Scientist: The target is a carboxypeptidase regulatory-like domain-containing protein from Planctomycetaceae, possibly just one domain of it: MGTVSGVLKIDNKEFSSGEIHLTSVDQGAGASANLTAGGAFQIDGKLPVGDYKVYITKPSLGDVPPSEDGNPELRQPLKDVAKKYQSEATTDKVVTVSEGANTLDVELTP

The starting design is a 72-residue minibinder: SNNNEPAVEELPDGTLIIDFKELPNKGKIAKAIADILGIELHEIFRWKQKTGKYPVRVKKKRRVRLIRALLA

Structure prediction before any mutation:
């Protein structure tokens, strides 16, 4: 079992919008975290050791300030993330979770 | 008929009541369910952490596939 934290960058820039997901069909496990300032994320709990697909989806409600018309960006796919990284079925980004503490530098291409 | 506590119960109107926590702990099953429901895989793992039974509406043709996947 391993704990996971890290930083997400896209095109070498910290990306702090939405949620990052780690899922593995082989391990039958997955976890998610909100992206925060500096692209930082922390997975709550532990994951089995193994390889995990990485993908990004729209942010949680906790990241949205109120507005007169709401926030329509939360109703759309993430525009600044390449479409392949927005679904488990299409992402090619894989990270490895090892026993103990994992601090991951996750970098995606535009 | 089977009187065990199943992970899936069908209501008369066709709604499925699913206990995601009781699903088999296999990634292939989770992936099949996500594909049938049209949701991402992480949602299955998120729902498996929740307590309770949840109503899910699917078209009749998907319902058999979903029940088979949930009972595998």
């Amino acid at each position: 079992m391993g704990t996971v934290s890290g930083v997400l960058k896209i095109d070498n820039k910290e990306f702090s919008s939405g949620e990052i997901h780690l899922t593995s069909v082989d391990q039958g496990a997955g976890a998610s975290a909100n992206l925060t300032a500096g692209g930082a994320f922390q997975i709550d709990g532990k994951l089995p050791v193994g390889d995990y697909k990485v993908y990004i989806t729209k942010p949680s409600l906790g990241d949205v300030p109120p507005s007169e018309d709401g926030n329509p960006e939360l109703r759309q796919p993430l525009k600044d993330v390449a479409k392949k990284y927005q679904s488990e079925a299409t992402t090619d980004k894989v990270v490895t979770v090892s026993e103990g503490a994992n601090t991951l530098d996750v970098e995606l291409t535009p | 008929s089977n009187n065990n506590e199943p992970a899936v119960e069908e209501l008369p109107d066709g709604t499925l009541i699913i206990d995601f926590k009781e699903l088999p702990n296999k990634g292939k099953i989770a992936k099949a369910i996500a594909d049938i429901l049209g949701i991402e895989l992480h949602e299955i793992f998120r729902w498996k952490q929740k307590t309770g039974k949840y109503p899910v509406r699917v078209k009749k043709k998907r319902r058999v596939r979903l029940i088979r996947a949930l009972l595998a």

Where does it sit?

Colleague: Every structure and binding outcome here is a computed prediction, not a measurement. The binder's second helix lies across the target's strands, with His42 against target His21 and Tyr55, and Phe45 over target Thr23 and Gly28 to Gly30. Binder Lys31, Glu40 and Leu41 gather around the target loop bearing Ser87 and Glu88.

Scientist: Take Glu40→Leu + Phe45→Leu. Glu40 rests on target Tyr55 and hydrogen-bonds to Ser87 and the Glu88 backbone, while Phe45 covers Thr23, Gly28, Ala29 and Gly30.

Colleague: The mutant scores far below the starting design, with no dependable placement on the target. Leucine cannot make glutamate's side-chain hydrogen bonds and covers less surface than phenylalanine, so either loss could matter.

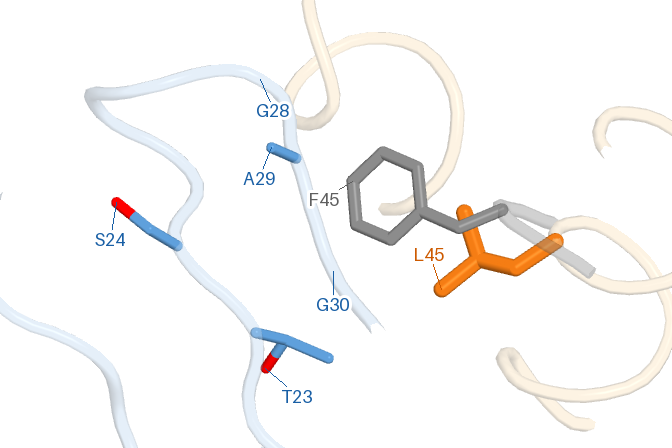
Phe45→Leu overlaid on the earlier pose near target Thr23 and Gly28 to Gly30, with the old side chain gray, the new one orange and target residues blue. Each close-up shows one of several predicted models, with close polar atoms joined by dashes; the description keeps to bonds found in a majority of the models.

Scientist: What about Lys31→Leu + His42→Arg? Lys31 forms a salt bridge with target Glu88, and His42 touches His21 and hydrogen-bonds to Tyr55.

Colleague: That is predicted to impair binding, and the pose becomes uncertain. Leucine gives up the charge pair, and long, flexible arginine may fit poorly where a compact ring sat.

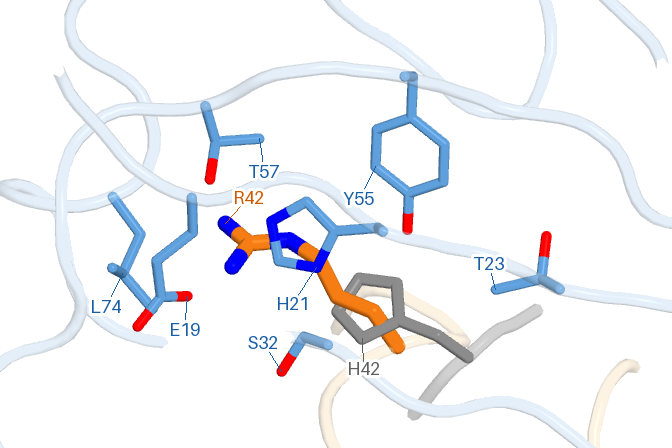
His42→Arg among target His21, Thr23 and Tyr55.

Scientist: And Glu40→Gly + Phe45→Gln, changing the contacts with the target's Ser87 loop and Gly28 to Gly30 stretch?

Colleague: By the model, it is much less likely to bind, and no clear pose emerges. Glycine has no side chain to reach the loop, and polar glutamine is probably a poor cover for the flat patch left by the target's glycines and alanine.

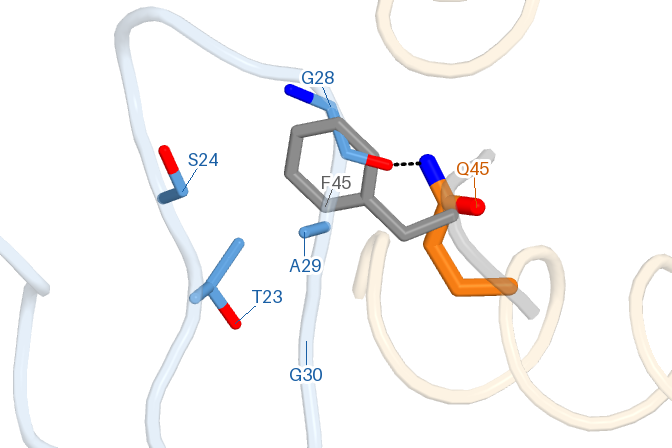
Phe45→Gln beside target Thr23, Gly28, Ala29 and Gly30.

Scientist: In the binder's first helix, Gly27 grazes target Val25 and Gly28, and Lys31 pairs with Glu88. How does Gly27→Ser + Lys31→Ile fare?

Colleague: It ranks far lower, without a reliable pose. The salt bridge is no longer possible, and serine may crowd a close approach that glycine allows.

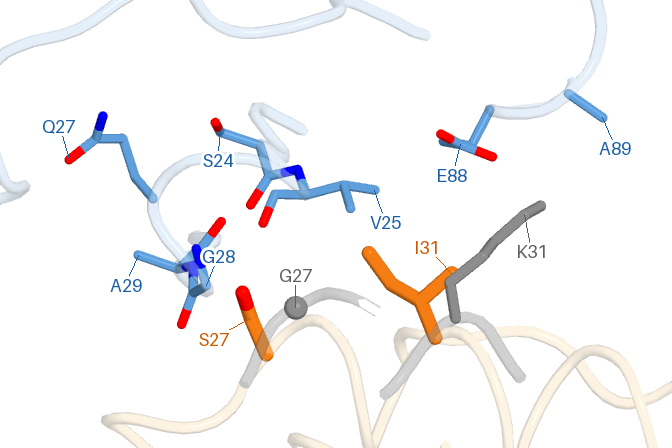
Lys31→Ile and Gly27→Ser overlaid on the earlier pose near target Val25, Gly28 and Glu88.

Scientist: Consider Glu40→Ile + Phe45→Ile, replacing the hydrogen-bond partner of target Ser87 and the ring over Ala29.

Colleague: Predicted binding is much weaker, and the binder has no settled position. As with the leucines, hydrophobic bulk seems no substitute for a polar group at one site and a broad ring at the other.

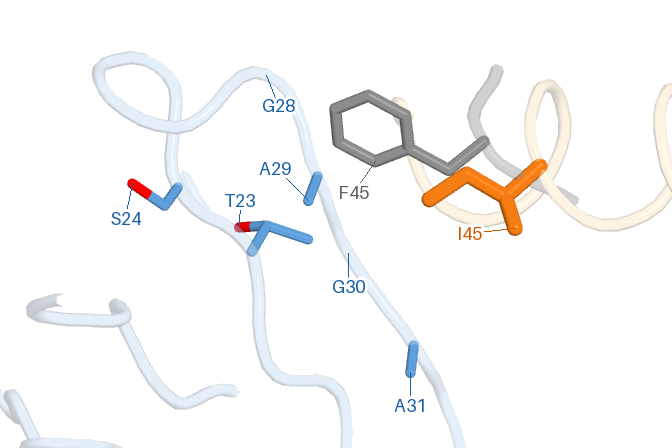
Phe45→Ile overlaid on the earlier pose near target Thr23 and Gly28 to Gly30.

Scientist: Phe45→Tyr + Arg46→Trp alters the ring on that patch and its neighbour, which forms a salt bridge with target Glu19. What happens?

Colleague: The pair is predicted to impair binding severely, leaving the placement unresolved. Tyrosine's hydroxyl may lack room or a partner, while tryptophan adds bulk and removes the charge. Their effects cannot be separated.

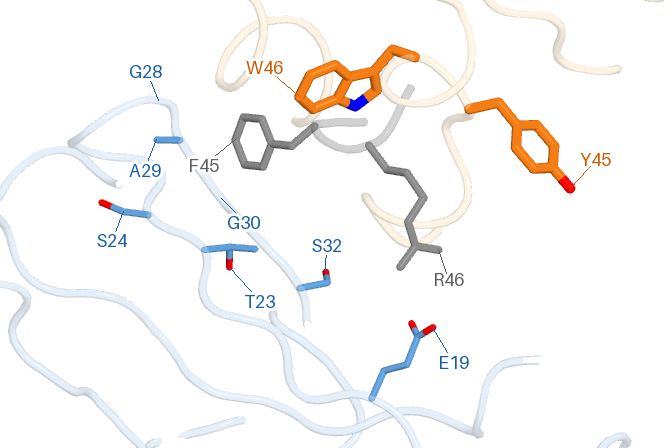
Phe45→Tyr and Arg46→Trp overlaid on the earlier pose near target Glu19, Thr23 and Gly30.

Scientist: Suppose it is His42→Glu + Phe45→Tyr, changing the rings that meet target Tyr55 and Ala29.

Colleague: This also scores far below the start, with no trustworthy pose. Glutamate puts a negative charge where histidine lay against target His21 and Tyr55, which may be costly. Tyr45 is suspect too, though it never appears alone.

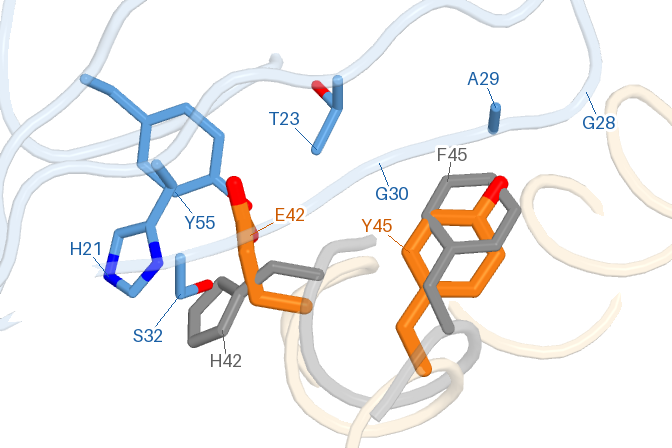
Phe45→Tyr and His42→Glu overlaid on the earlier pose near target His21, Gly30 and Tyr55.

Scientist: How about Lys31→Arg + Phe45→Trp, at the salt bridge to target Glu88 and the ring spanning Thr23 to Gly30?

Colleague: It ranks about level, so the starting design stays. Arg31 keeps the salt bridge and touches target Val25. Trp45 covers Gly28 to Gly30, but both it and binder Leu41 lose Thr23. Elsewhere, the binder gains contacts with target Ser67, Glu68 and Asp69. A positive charge and a broad aromatic face apparently preserve the main interactions.

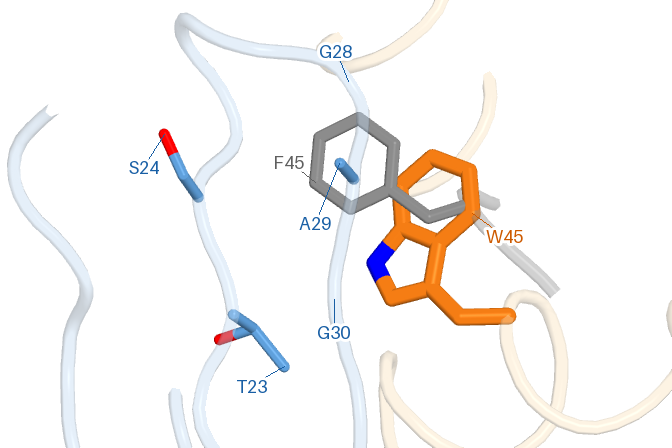
Phe45→Trp over target Thr23, Gly28, Ala29 and Gly30.

Scientist: Binder Lys28 only brushes target Val25, and Arg46 pairs with Glu19. What does Lys28→Pro + Arg46→Ser do?

Colleague: The mutant is much less likely to bind, by the model, and its position is unclear. Proline may disturb the first helix, and serine cannot replace the salt bridge.

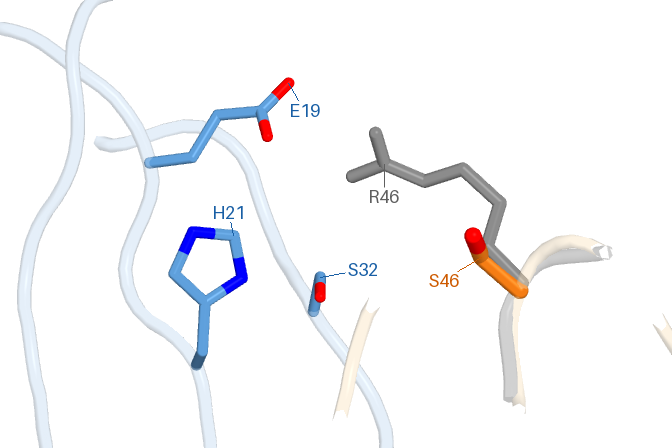
Arg46→Ser overlaid on the earlier pose near target Glu19, His21 and Ser32.

Scientist: Then Ile39→Val + Lys60→Asn. Both sit in binder loops, and neither has a steady target contact.

Colleague: This is predicted to improve binding and becomes the best design so far, so both mutations carry forward. Val39 lightly touches target Ser67, Asp69 and Gly70, and the Asn60 backbone hydrogen-bonds to Glu68. Binder Tyr54 now meets target Pro66, and binder Arg57 makes a backbone hydrogen bond to that proline and rests on Ser67. Lys31 lies less closely against target Glu88 but keeps its salt bridge. The smaller side chains may let this target loop settle against the binder, though neither earns the credit alone.

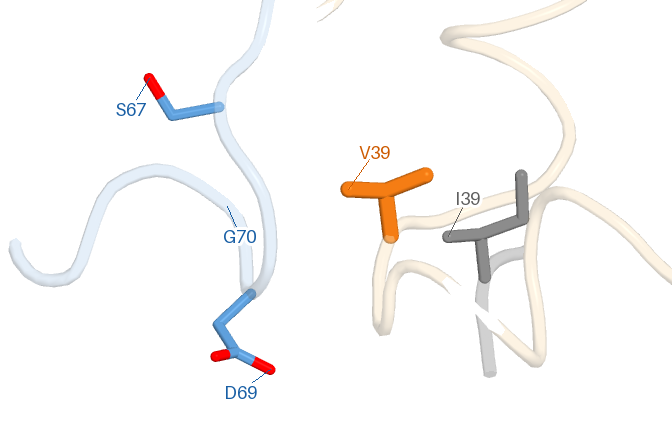
Ile39→Val beside target Ser67, Asp69 and Gly70.

Scientist: On that design, what about Leu37→His + Leu41→Lys? Leu37 has a backbone hydrogen bond to target Asp69, and Leu41 lies against Thr23 and Glu88.

Colleague: It ranks far below the best design so far, with no convincing pose. Lysine might seem to suit target Glu88, but the site may need leucine's nonpolar bulk. Histidine could also disturb the end of the first helix.

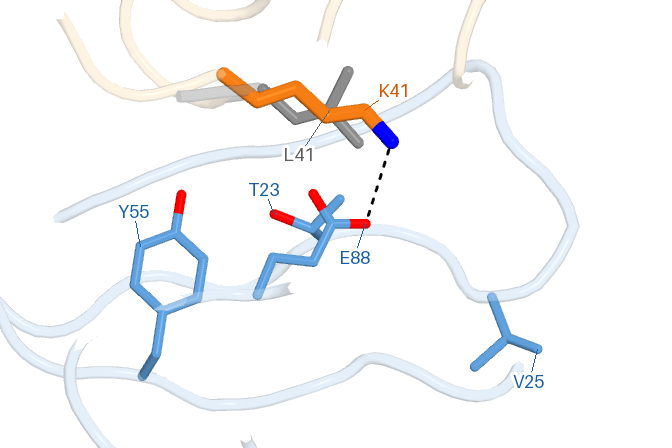
Leu41→Lys among target Thr23, Val25, Tyr55 and Glu88.

Scientist: And Glu40→Tyr + Leu41→Thr? The old pair holds target Tyr55, Ser87, Glu88 and Thr23.

Colleague: The mutant is predicted to bind more weakly. Tyr40 rests on target Thr57, without glutamate's hydrogen bonds. Thr41 hydrogen-bonds to Glu88 but leaves Thr23, and binder His42 loses its backbone bond to target Tyr55. New contacts, including one from the binder's Gly38 backbone to target Arg75, evidently do not compensate.

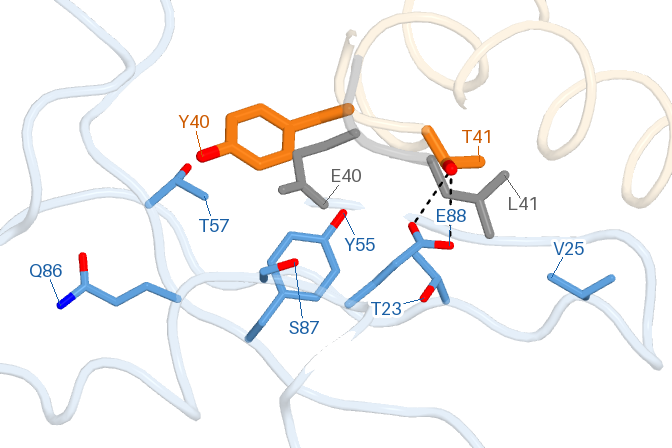
Glu40→Tyr and Leu41→Thr near target Thr23, Tyr55, Thr57, Ser87 and Glu88.

Scientist: Binder His42 sits against target His21 and Tyr55, and Arg63, in the third helix, now forms salt bridges with Glu68 and Asp69. How does His42→Leu + Arg63→His compare?

Colleague: It scores far below the best design so far and cannot be placed reliably. Leucine lacks histidine's hydrogen-bonding ring, and a short, mostly neutral histidine is probably a poor partner for the acidic loop.

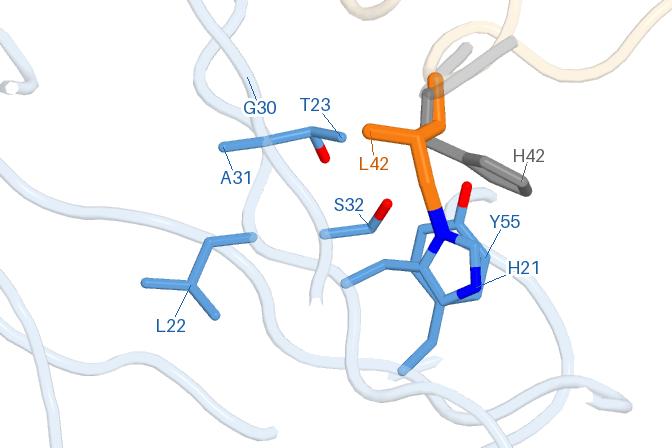
His42→Leu among target His21, Thr23 and Tyr55.

Scientist: Take Lys31→Glu + Lys50→Arg. Lys31 touches target Val25 and pairs with Glu88, and Lys50 pairs with target Asp63.

Colleague: This ranks lower. Arg50 keeps its salt bridge and adds target Pro66, while Glu31 still touches Val25 but puts a negative charge beside Glu88. Repulsion is the likely cost. Binder Leu37 and Arg57 also lose their backbone bonds to target Asp69 and Pro66, despite some gains elsewhere.

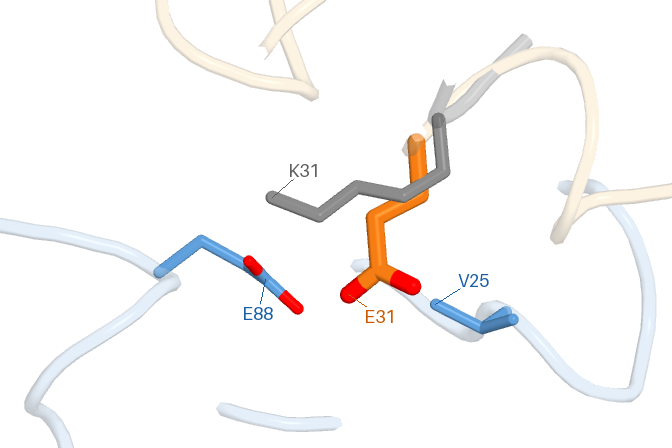
Lys31→Glu beside target Val25 and Glu88.

Scientist: What of Phe45→Ile + Arg46→Lys? Phe45 still covers the target's glycine-rich patch, while Arg46 now only skims Ser60.

Colleague: Binding is predicted to be much weaker, with no firm pose. Lysine keeps the charge at a lightly engaged position, so losing the ring is the likelier cause, though the pair cannot prove it.

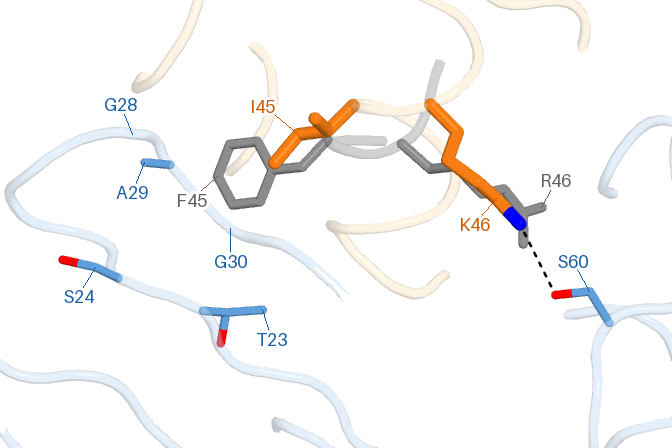
Phe45→Ile and Arg46→Lys near target Thr23, Gly28 to Gly30 and Ser60.

Scientist: How about Asn2→Ser + Trp47→Tyr? Asn2 has no lasting target contact, and Trp47, in the second helix, lies against target Asp63, Val64 and Pro66.

Colleague: This mutant is predicted to bind more tightly and becomes the best design so far, with both mutations kept. Ser2 makes no steady contact, and Tyr47 retains only Pro66. Binder Lys28 settles against target Val25, Lys31 closes on Glu88 again, and Phe45 trades Gly30 for Ser24. Aromatic rings stack well on proline, and the smaller ring may let the binder seat better, though Ser2 could contribute.

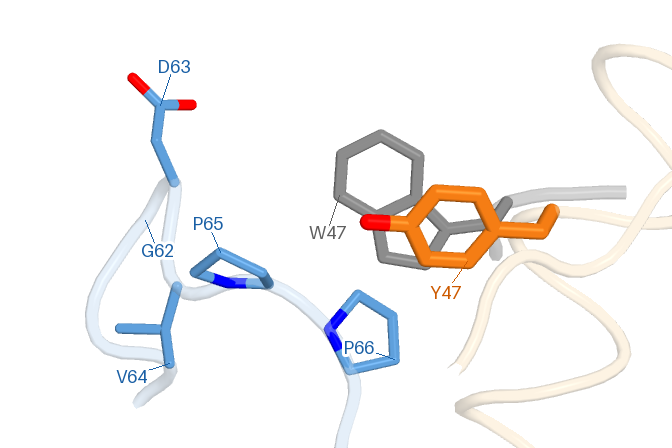
Trp47→Tyr beside target Asp63, Val64 and Pro66.

Scientist: And Glu5→Ala + Lys53→Ile? One is in a binder loop, the other in a strand, and neither touches the target consistently.

Colleague: It scores far below the best design so far. Neither new residue makes a steady contact. Binder Arg46 regains target Glu19 and Phe45 shifts back to Gly30, while binder Lys48 and Val56 lose their hold on target Gly28 and Pro66. These shifts do not readily explain so large a drop.

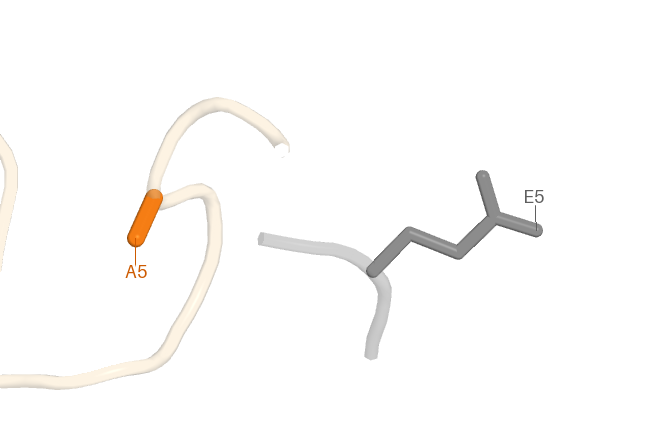
Glu5→Ala, with the old binder overlaid on the new pose and no target residue close enough to draw.

Scientist: Consider Val39→Ile + Glu40→Thr. Val39 now rests on target Glu68, and Glu40 hydrogen-bonds to Ser87 and the Glu88 backbone.

Colleague: The model makes it much less likely to bind and finds no dependable pose. Threonine is probably too short to make glutamate's bonds. The starting design accommodates Ile39, which points toward position 40, although reversing the valine may also cost something.

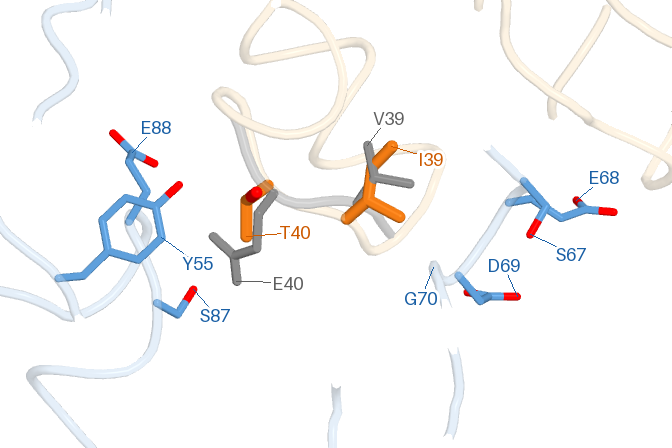
Val39→Ile and Glu40→Thr overlaid on the earlier pose near target Tyr55, Glu68, Ser87 and Glu88.

Scientist: Which design comes out best overall?

Colleague: The one carrying Asn2→Ser + Ile39→Val + Trp47→Tyr + Lys60→Asn. It ranks far above the start, and its interface is confidently predicted: SSNNEPAVEELPDGTLIIDFKELPNKGKIAKAIADILGVELHEIFRYKQKTGKYPVRVKNKRRVRLIRALLA

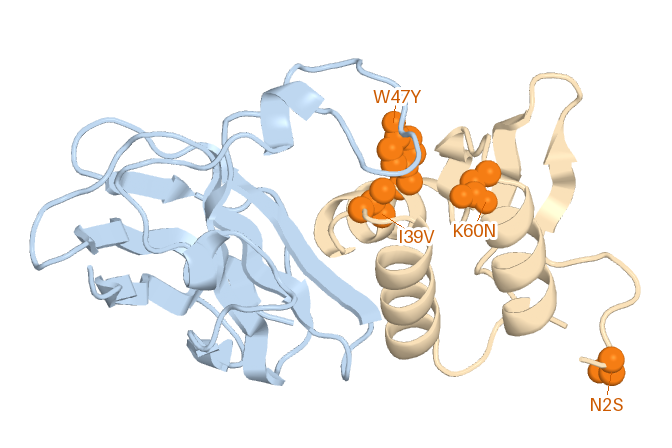
The final complex, with the target pale blue, the binder pale orange and side chains that differ from the start as orange spheres.

Scientist: So what does this target want from a binder?

Colleague: The predictions favor Glu40 to hydrogen-bond with the target's Ser87 loop, a nonpolar Leu41 against Thr23, and His42 against His21 and Tyr55. Binder position 45 suits a broad, nonpolar aromatic face over target Gly28 and Ala29, phenylalanine or perhaps tryptophan. Position 31 suits a positive charge opposite target Glu88.

Along the target's Pro66 to Asp69 loop, they favor Tyr47 on the proline, compact Val39 and Asn60, Arg63 facing the acids, and backbone hydrogen bonds from binder residues 37, 57, 59 and 60.

They argue against replacing Glu40, Leu41 or His42, putting aliphatic or polar residues, including tyrosine, at 45, removing the positive charge at 31, or placing proline in the first helix. Because mutations come in pairs, each preference is an inference, and even positions without target contacts cannot be assumed free to change.